User: The target is D,D-heptose 1,7-bisphosphate phosphatase from Desulfurobacteriaceae.

Target sequence: MQRAIFLDRDNTLIEDDGYIHEPEKVKLLPGVGEGLKLLKDAGFLLIVISNQSGIGRGYFKEEDFHAVNKKLNQLLKHYNVQIDDFFFCPHKPDEGCSCRKPEIGLFLRAAEKWNINLKESFMVGDKISDIEAGNRAGCKKSYLMKKDEFLKIAKLITGKR

Starting minibinder: QHYPDHKHLNSLQLFKIAQFYLKLFEKTGDPKDKAYKKFYMKVFAKRLAEEQERELKHLHHHQ

Predicted complex (target, then binder):
Amino acid sequence: MQRAIFLDRDNTLIEDDGYIHEPEKVKLLPGVGEGLKLLKDAGFLLIVISNQSGIGRGYFKEEDFHAVNKKLNQLLKHYNVQIDDFFFCPHKPDEGCSCRKPEIGLFLRAAEKWNINLKESFMVGDKISDIEAGNRAGCKKSYLMKKDEFLKIAKLITGKR
Amino acid sequence: QHYPDHKHLNSLQLFKIAQFYLKLFEKTGDPKDKAYKKFYMKVFAKRLAEEQERELKHLHHHQ
Repeated sequence: MQRAIFLDRDNTLIEDDGYIHEPEKVKLLPGVGEGLKLLKDAGFLLIVISNQSGIGRGYFKEEDFHAVNKKLNQLLKHYNVQIDDFFFCPHKPDEGCSCRKPEIGLFLRAAEKWNINLKESFMVGDKISDIEAGNRAGCKKSYLMKKDEFLKIAKLITGKR
Repeated sequence: QHYPDHKHLNSLQLFKIAQFYLKLFEKTGDPKDKAYKKFYMKVFAKRLAEEQERELKHLHHHQ
């Protein structure tokens, strides 16, 4: 079984002022490239789990999500790393779906697809709902990220300096 | 509302309490149960951040 780092995308890996959907606006947050490389070198899969209510609200389309993800991986090439897979929930809040964090449907889907041991895996996100989802999914630990803290969290997970 | 003393609880214990009230709210529909869940999740997040900061300082000082 593999180990994974489950990741929120918006305001965890990239800057987001709300409903980011244009690839030309994608900017990595500080330390993200270095931190992701450190995690990948430690043997983790890198899996994005993202709530994308902008799709359900009609603000942008699923292909916009994929275009942002492609740009994100293009930027990460400079660090010799990439995100291994992206999962998303398109629903608005309070639709009762099983996929919008803190529901764990996307974690379970990723674990099935990649043969992931959730108990040896971690979640990193900037919202309480990310941490709640990671804990409910059975992750070993979930980390709440403040702005500019991604590399610090990666060092905590790997024990590196 | 009155919330039991939670200052001695670590983040994992607070999370378990919050999840208990979530499950209770799912059964009862009582807004008080939802409010307890919400409160304990807030305290959980604060305690988790404190624990993470201590872990980071400990790791840094022992390098």

The structures, and every verdict on whether binding improves, declines or holds steady, come from computation rather than measurement.

In the first round, what do the binder changes Q19L and E55K do?

Advisor: The pair comes out far behind in the prediction. In the starting design, Q19 on the first helix hydrogen-bonds to target E132 and rests against R136, while E55 on the second forms a salt bridge with target K141 and touches L156. Leucine cannot make that hydrogen bond, and lysine would put like charges together. The binder shifts to another pose, with L19 grazing target I104 and K55 meeting P90, H91 and E95. The starting design remains the parent, on which the next changes are made.

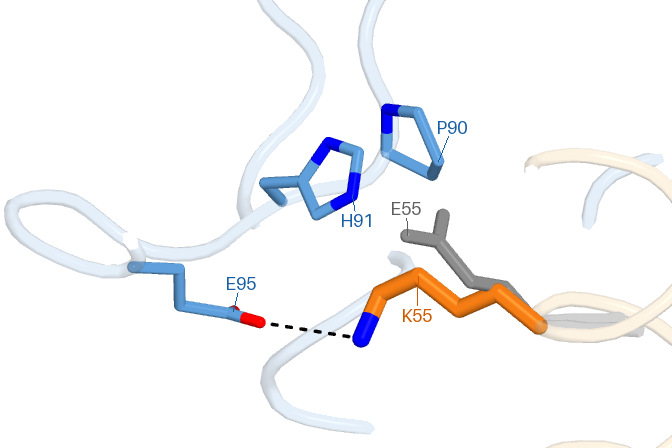
E55K beside target P90, H91 and E95, with the old binder laid onto the new pose; the old side chain is gray, the new one orange and target residues blue. The close-ups each come from a single predicted structure, whose polar contacts are dashed; some don't hold up in repeat predictions, and the text doesn't count them.

User: What about Q52K on the second helix, with Q63N at the binder's tail?

Advisor: Together they are predicted to weaken binding greatly. Q52 lies against target Y143 and hydrogen-bonds to the backbone of L144, while Q63 touches target R161. The variant has no reliable placement. Lysine may be a poor substitute for a neutral amide beside the strand, though the shorter residue at 63 could also contribute.

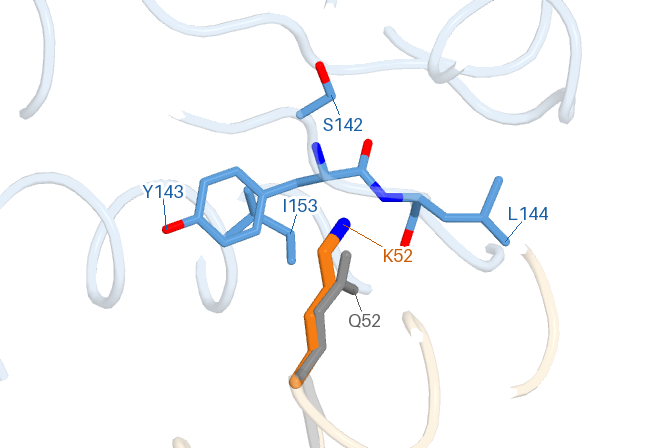
Q52K laid onto the parent's pose, near target S142, Y143, L144 and I153.

User: And L56Y with H60F, late in the second helix?

Advisor: This variant comes out ahead in the prediction. Y56 keeps the leucine's contacts with target K152 and L156. Where H60 only brushed target R161, F60 lies against K155, G159 and R161, plausibly because an aromatic ring suits the long carbon stems of lysine and arginine. Binder E53 also gains a salt bridge to target K152, while binder L59 loses touch with L156. Both changes enter the parent.

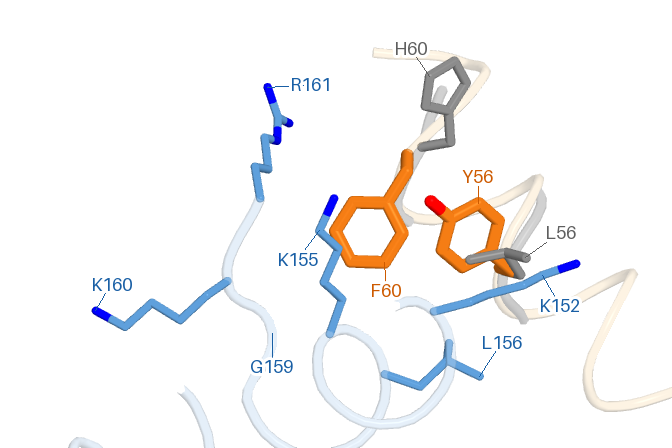
L56Y and H60F among target K152, K155, L156, G159 and R161.

User: What happens with Y56F and F60H?

Advisor: Predicted binding is about the same. F56 reaches target E149 and I153 as well as K152 and L156, but H60 finds no steady partner. Binder L59 settles against target K155 and L156, and E53 loses its salt bridge. These gains and losses may cancel, so phenylalanine at 60 is not essential in this combination. The parent keeps Y56 and F60.

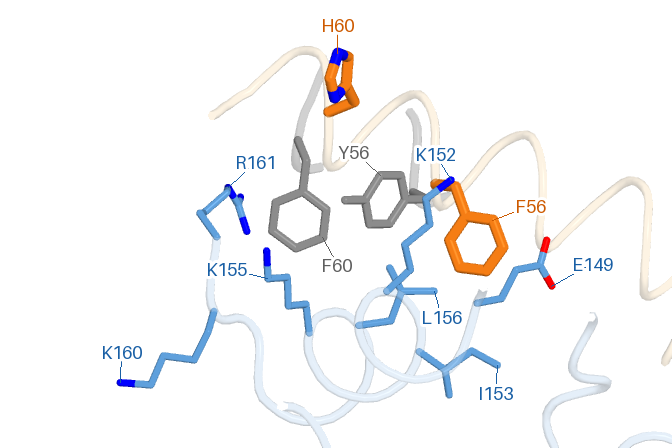
Y56F and F60H near target E149, K152, I153, K155, L156 and R161.

User: How do L48D and Q52F fare, both on the second helix?

Advisor: They fall far behind in the prediction. L48 lightly touches target I131, S142 and L144, a largely nonpolar patch where a charged aspartate would be costly to bury. Phenylalanine at 52 cannot make glutamine's hydrogen bond to the L144 backbone. Either could explain why no dependable pose emerges.

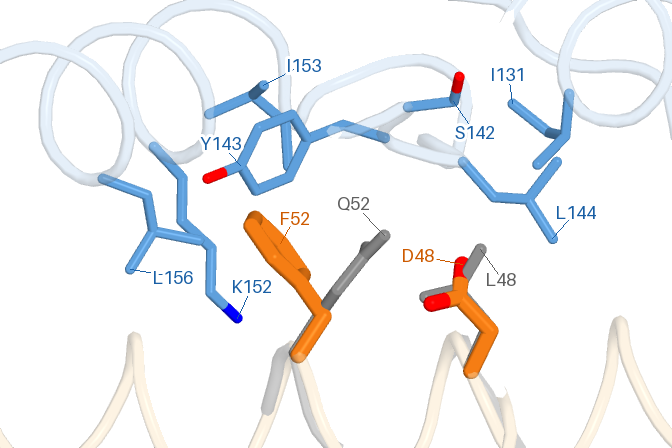
Q52F and L48D laid onto the parent's pose, near target I131, S142, Y143 and L144.

User: Suppose the changes are L48Q and Y56S?

Advisor: Binding is predicted to weaken sharply, and the binder's position becomes uncertain. Glutamine brings a polar group toward target I131 and L144, and serine is probably too small to cover K152 and L156 as tyrosine does. The parent stands.

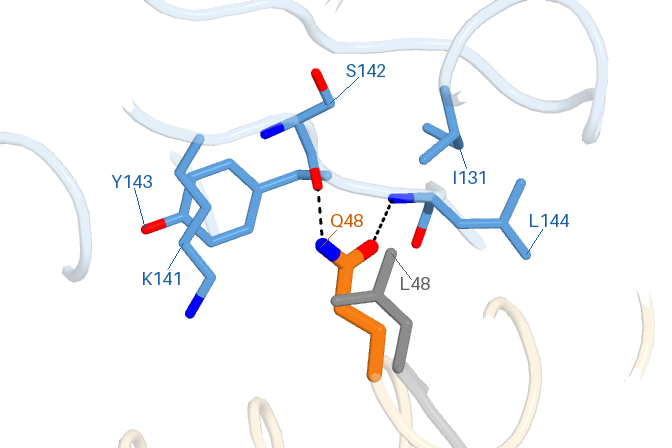
L48Q near target I131, K141, S142, Y143 and L144.

User: What about M41T and F44N, earlier in that helix?

Advisor: These come out behind in the prediction. M41 spans target I128 and E132, whereas T41 reaches only I128. F44 sits against target I131, whereas N44 merely skims I128. Smaller, more polar residues likely cover these isoleucines less well, and a new contact between binder F15 and target R136 does not make up the difference.

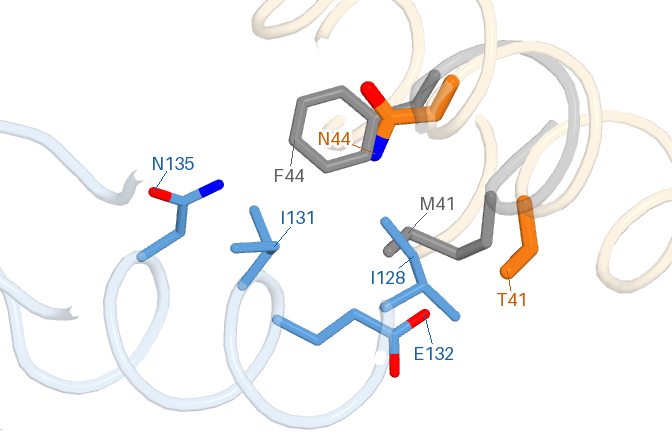
M41T and F44N near target I128, I131, E132 and N135.

User: Next are L12Q on the first helix and A49L on the second. What is the result?

Advisor: The pair is predicted to strengthen binding. Position 12 has no lasting target contact as either residue. A49 has none either, but L49 extends to target L144 and K146. That added nonpolar contact is the likelier cause, although neither change is tested alone. Both are carried into the new parent.

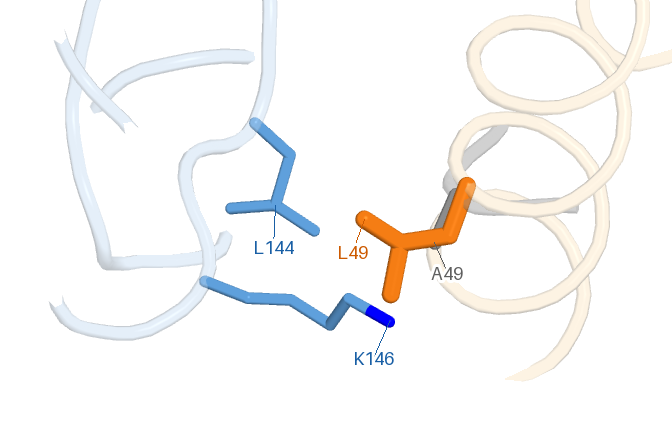
A49L beside target L144 and K146.

User: And F20A on the first helix with K57H on the second?

Advisor: The prediction is essentially unchanged. Neither position engages the target steadily before or after, which probably explains why even losing a large ring matters little. The parent is kept.

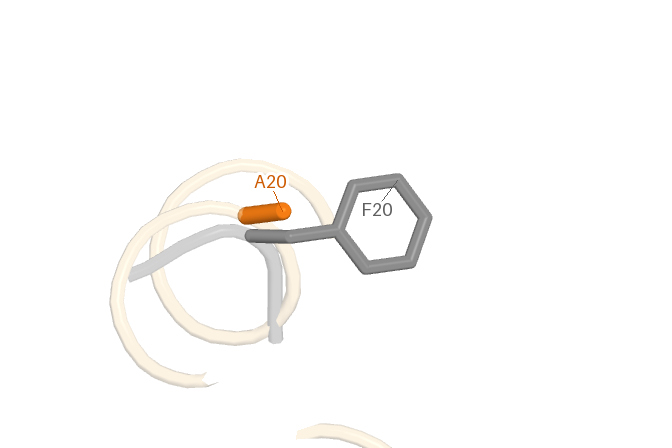
F20A, with no target residue close enough to be drawn.

User: What do F15H and Q19E do on the first helix?

Advisor: They put the design far behind in the prediction. F15 lies across target E132 and N135; H15 hydrogen-bonds to N135 but leaves E132. E19 loses glutamine's contacts with both E132 and R136, perhaps because E132 repels its negative charge. The new hydrogen bond is not enough to rescue the pair.

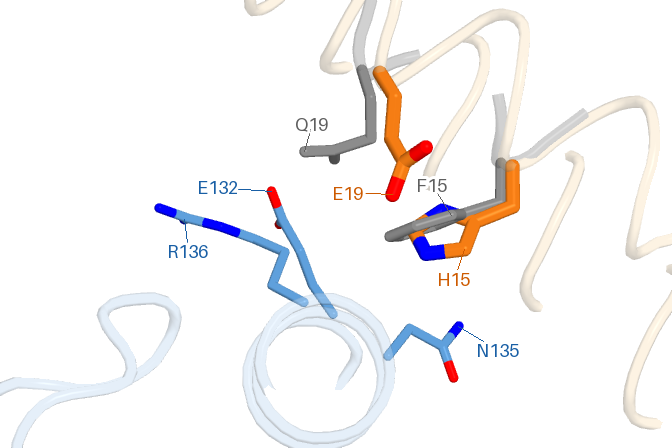
F15H and Q19E near target E132, N135 and R136.

User: How about K37R and L48G, on the second helix?

Advisor: A large weakening of binding is predicted. K37 forms a salt bridge with target E132, but R37, despite the same charge, has no stable partner. The binder adopts a different pose, with G48 just brushing target Y19. Glycine removes the side chain facing I131 and L144 and tends to destabilize helices, so arginine is not necessarily the cause.

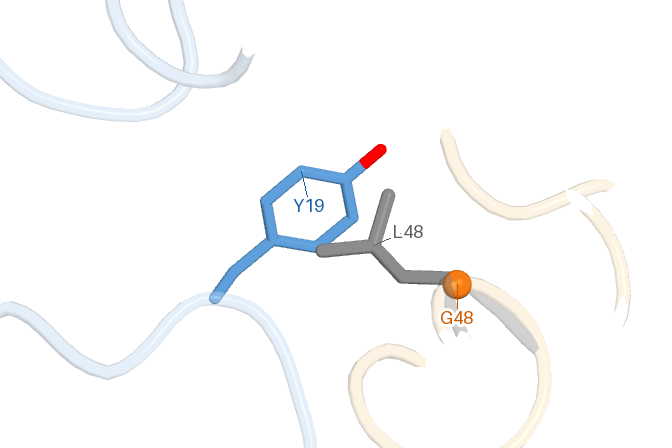
L48G near target Y19, with the old binder laid onto the new pose.

User: What follows from K16Q on the first helix and K42Y on the second?

Advisor: Predicted binding holds about level. Position 16 makes no regular contact in either form, and position 42 only grazes target I128, whether lysine or tyrosine. Both seem peripheral, and neither change is adopted.

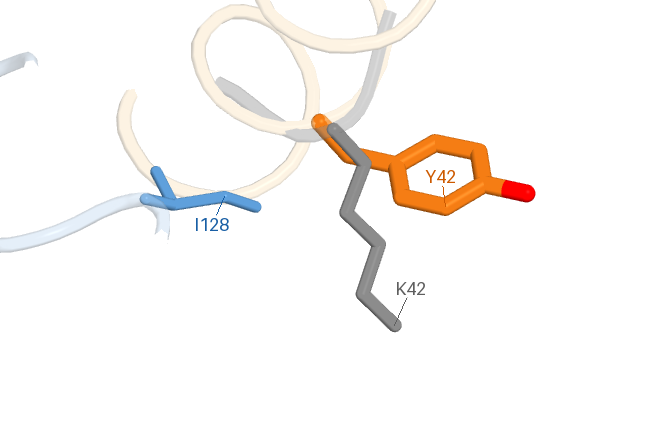
K42Y near target I128.

User: And F15M with F60L?

Advisor: This pair comes out behind in the prediction. M15 keeps only a faint touch on target N135, and neighboring binder Q19 loses E132 and R136. L60 gives up the ring's contacts with target K155, K160 and R161, although binder L59 and Q63 pick up contacts in that area. Nonpolar character alone seems insufficient at one or both sites.

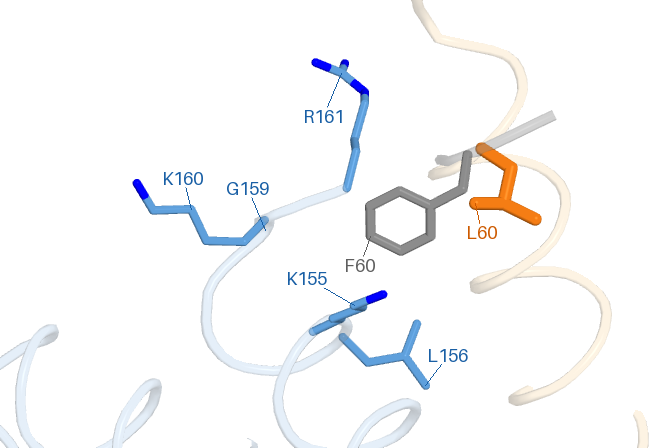
F60L near target K155, L156, G159, K160 and R161.

User: What about F15Y with L48V?

Advisor: The variant lands far behind in the prediction. Y15 still lies on target E132 and N135, though binder Q19 loses R136. V48 keeps light contact with target S142 and L144 but not I131. These small shifts do not explain so large a drop. Valine's weaker preference for helices, or tyrosine's added hydroxyl, might contribute.

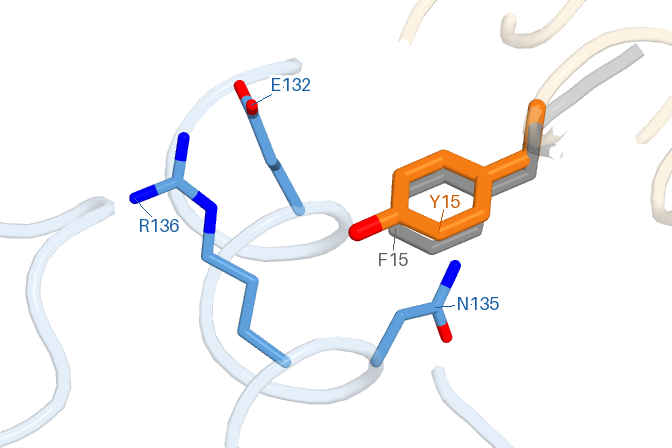
F15Y near target E132, N135 and R136.

User: What if the same positions become F15E and L48E?

Advisor: That is predicted to weaken binding severely, leaving no trustworthy pose. On the parent's arrangement, E15 would face the like charge of target E132, and E48 would put a charge beside I131 and L144. Both look unfavorable.

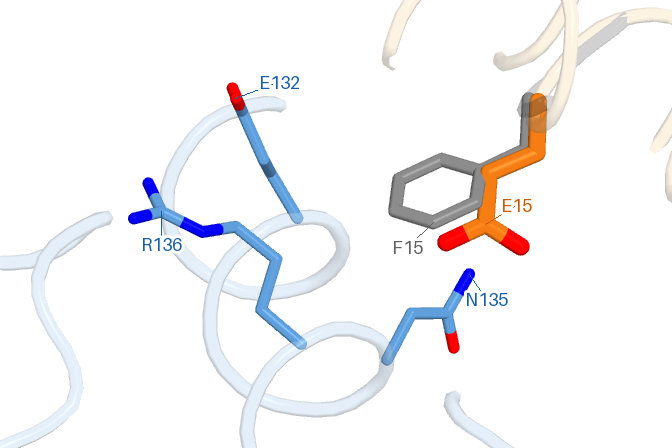
F15E laid onto the parent's pose, near target E132, N135 and R136.

User: How do M41V and E55Y compare with the parent?

Advisor: They trail far behind in the prediction, and the binder cannot be placed with confidence. Valine is probably too short to span target I128 and E132 as methionine does, and tyrosine lacks the charge for the salt bridge to target K141.

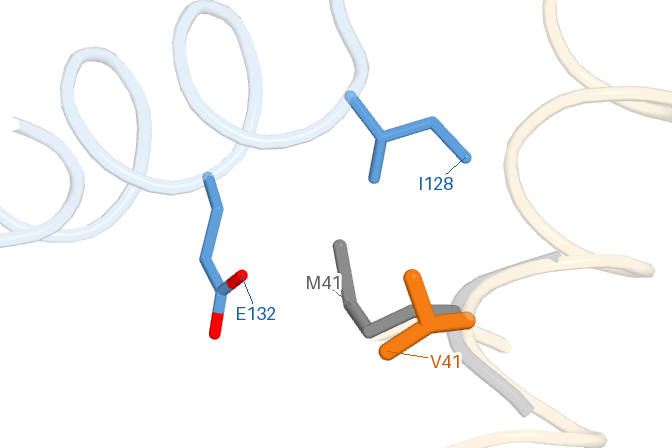
M41V near target I128 and E132.

User: And F15L with Y56D?

Advisor: Predicted binding weakens greatly, again without a credible pose. Leucine replaces the flat ring on target E132 and N135. Aspartate might in principle pair with target K152, but it offers little surface to cover L156. The parent stays as it is.

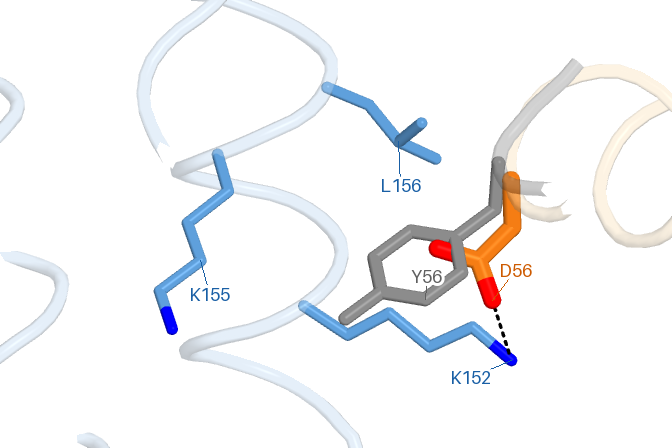
Y56D near target K152, K155 and L156.

User: Which design is best overall, and what does this target want?

Advisor: The best carries L12Q, A49L, L56Y and H60F. It comes out far ahead of the start in the prediction, with a confidently modelled interface.

Final sequence: QHYPDHKHLNSQQLFKIAQFYLKLFEKTGDPKDKAYKKFYMKVFAKRLLEEQEREYKHLFHHQ

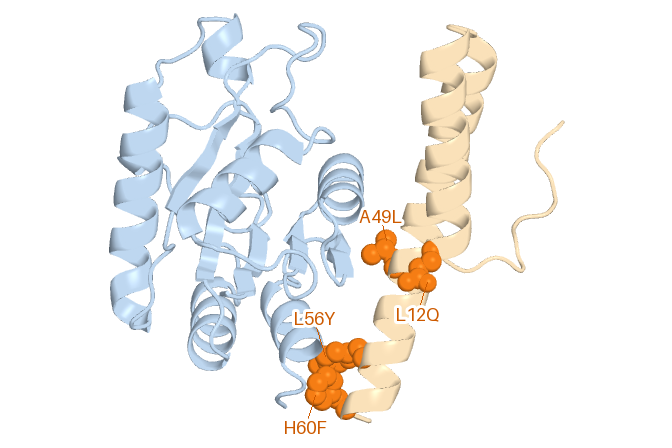
The final complex, with the target pale blue, the binder pale orange and side chains that differ from the start as orange spheres.

Because the changes come in pairs, the role of each position is inferred. Around the target helix bearing I128, I131, E132, N135 and R136, the predictions favor phenylalanine at binder position 15, a neutral amide at 19, lysine at 37, and nonpolar M41, F44 and A45.

Along the target's K141 to K146 stretch, they favor leucine at binder positions 48 and 49, glutamine at 52 to hydrogen-bond with the backbone, and glutamate at 55 opposite K141. L48 makes only light contact, yet every variant replacing it falls far behind.

Toward the target's C-terminus, they favor an aromatic ring at binder position 56 over K152 and L156, with E53 pairing with K152 and L59 hydrogen-bonding through its backbone to R161. F60 adds contact there, though histidine does about as well when paired with F56.

Positions 16, 20, 42 and 57 appear tolerant. The predictions argue against like charges facing target E132 or K141, polar or shortened side chains over the nonpolar patches, and giving up the hydrogen bonds of Q19 and Q52.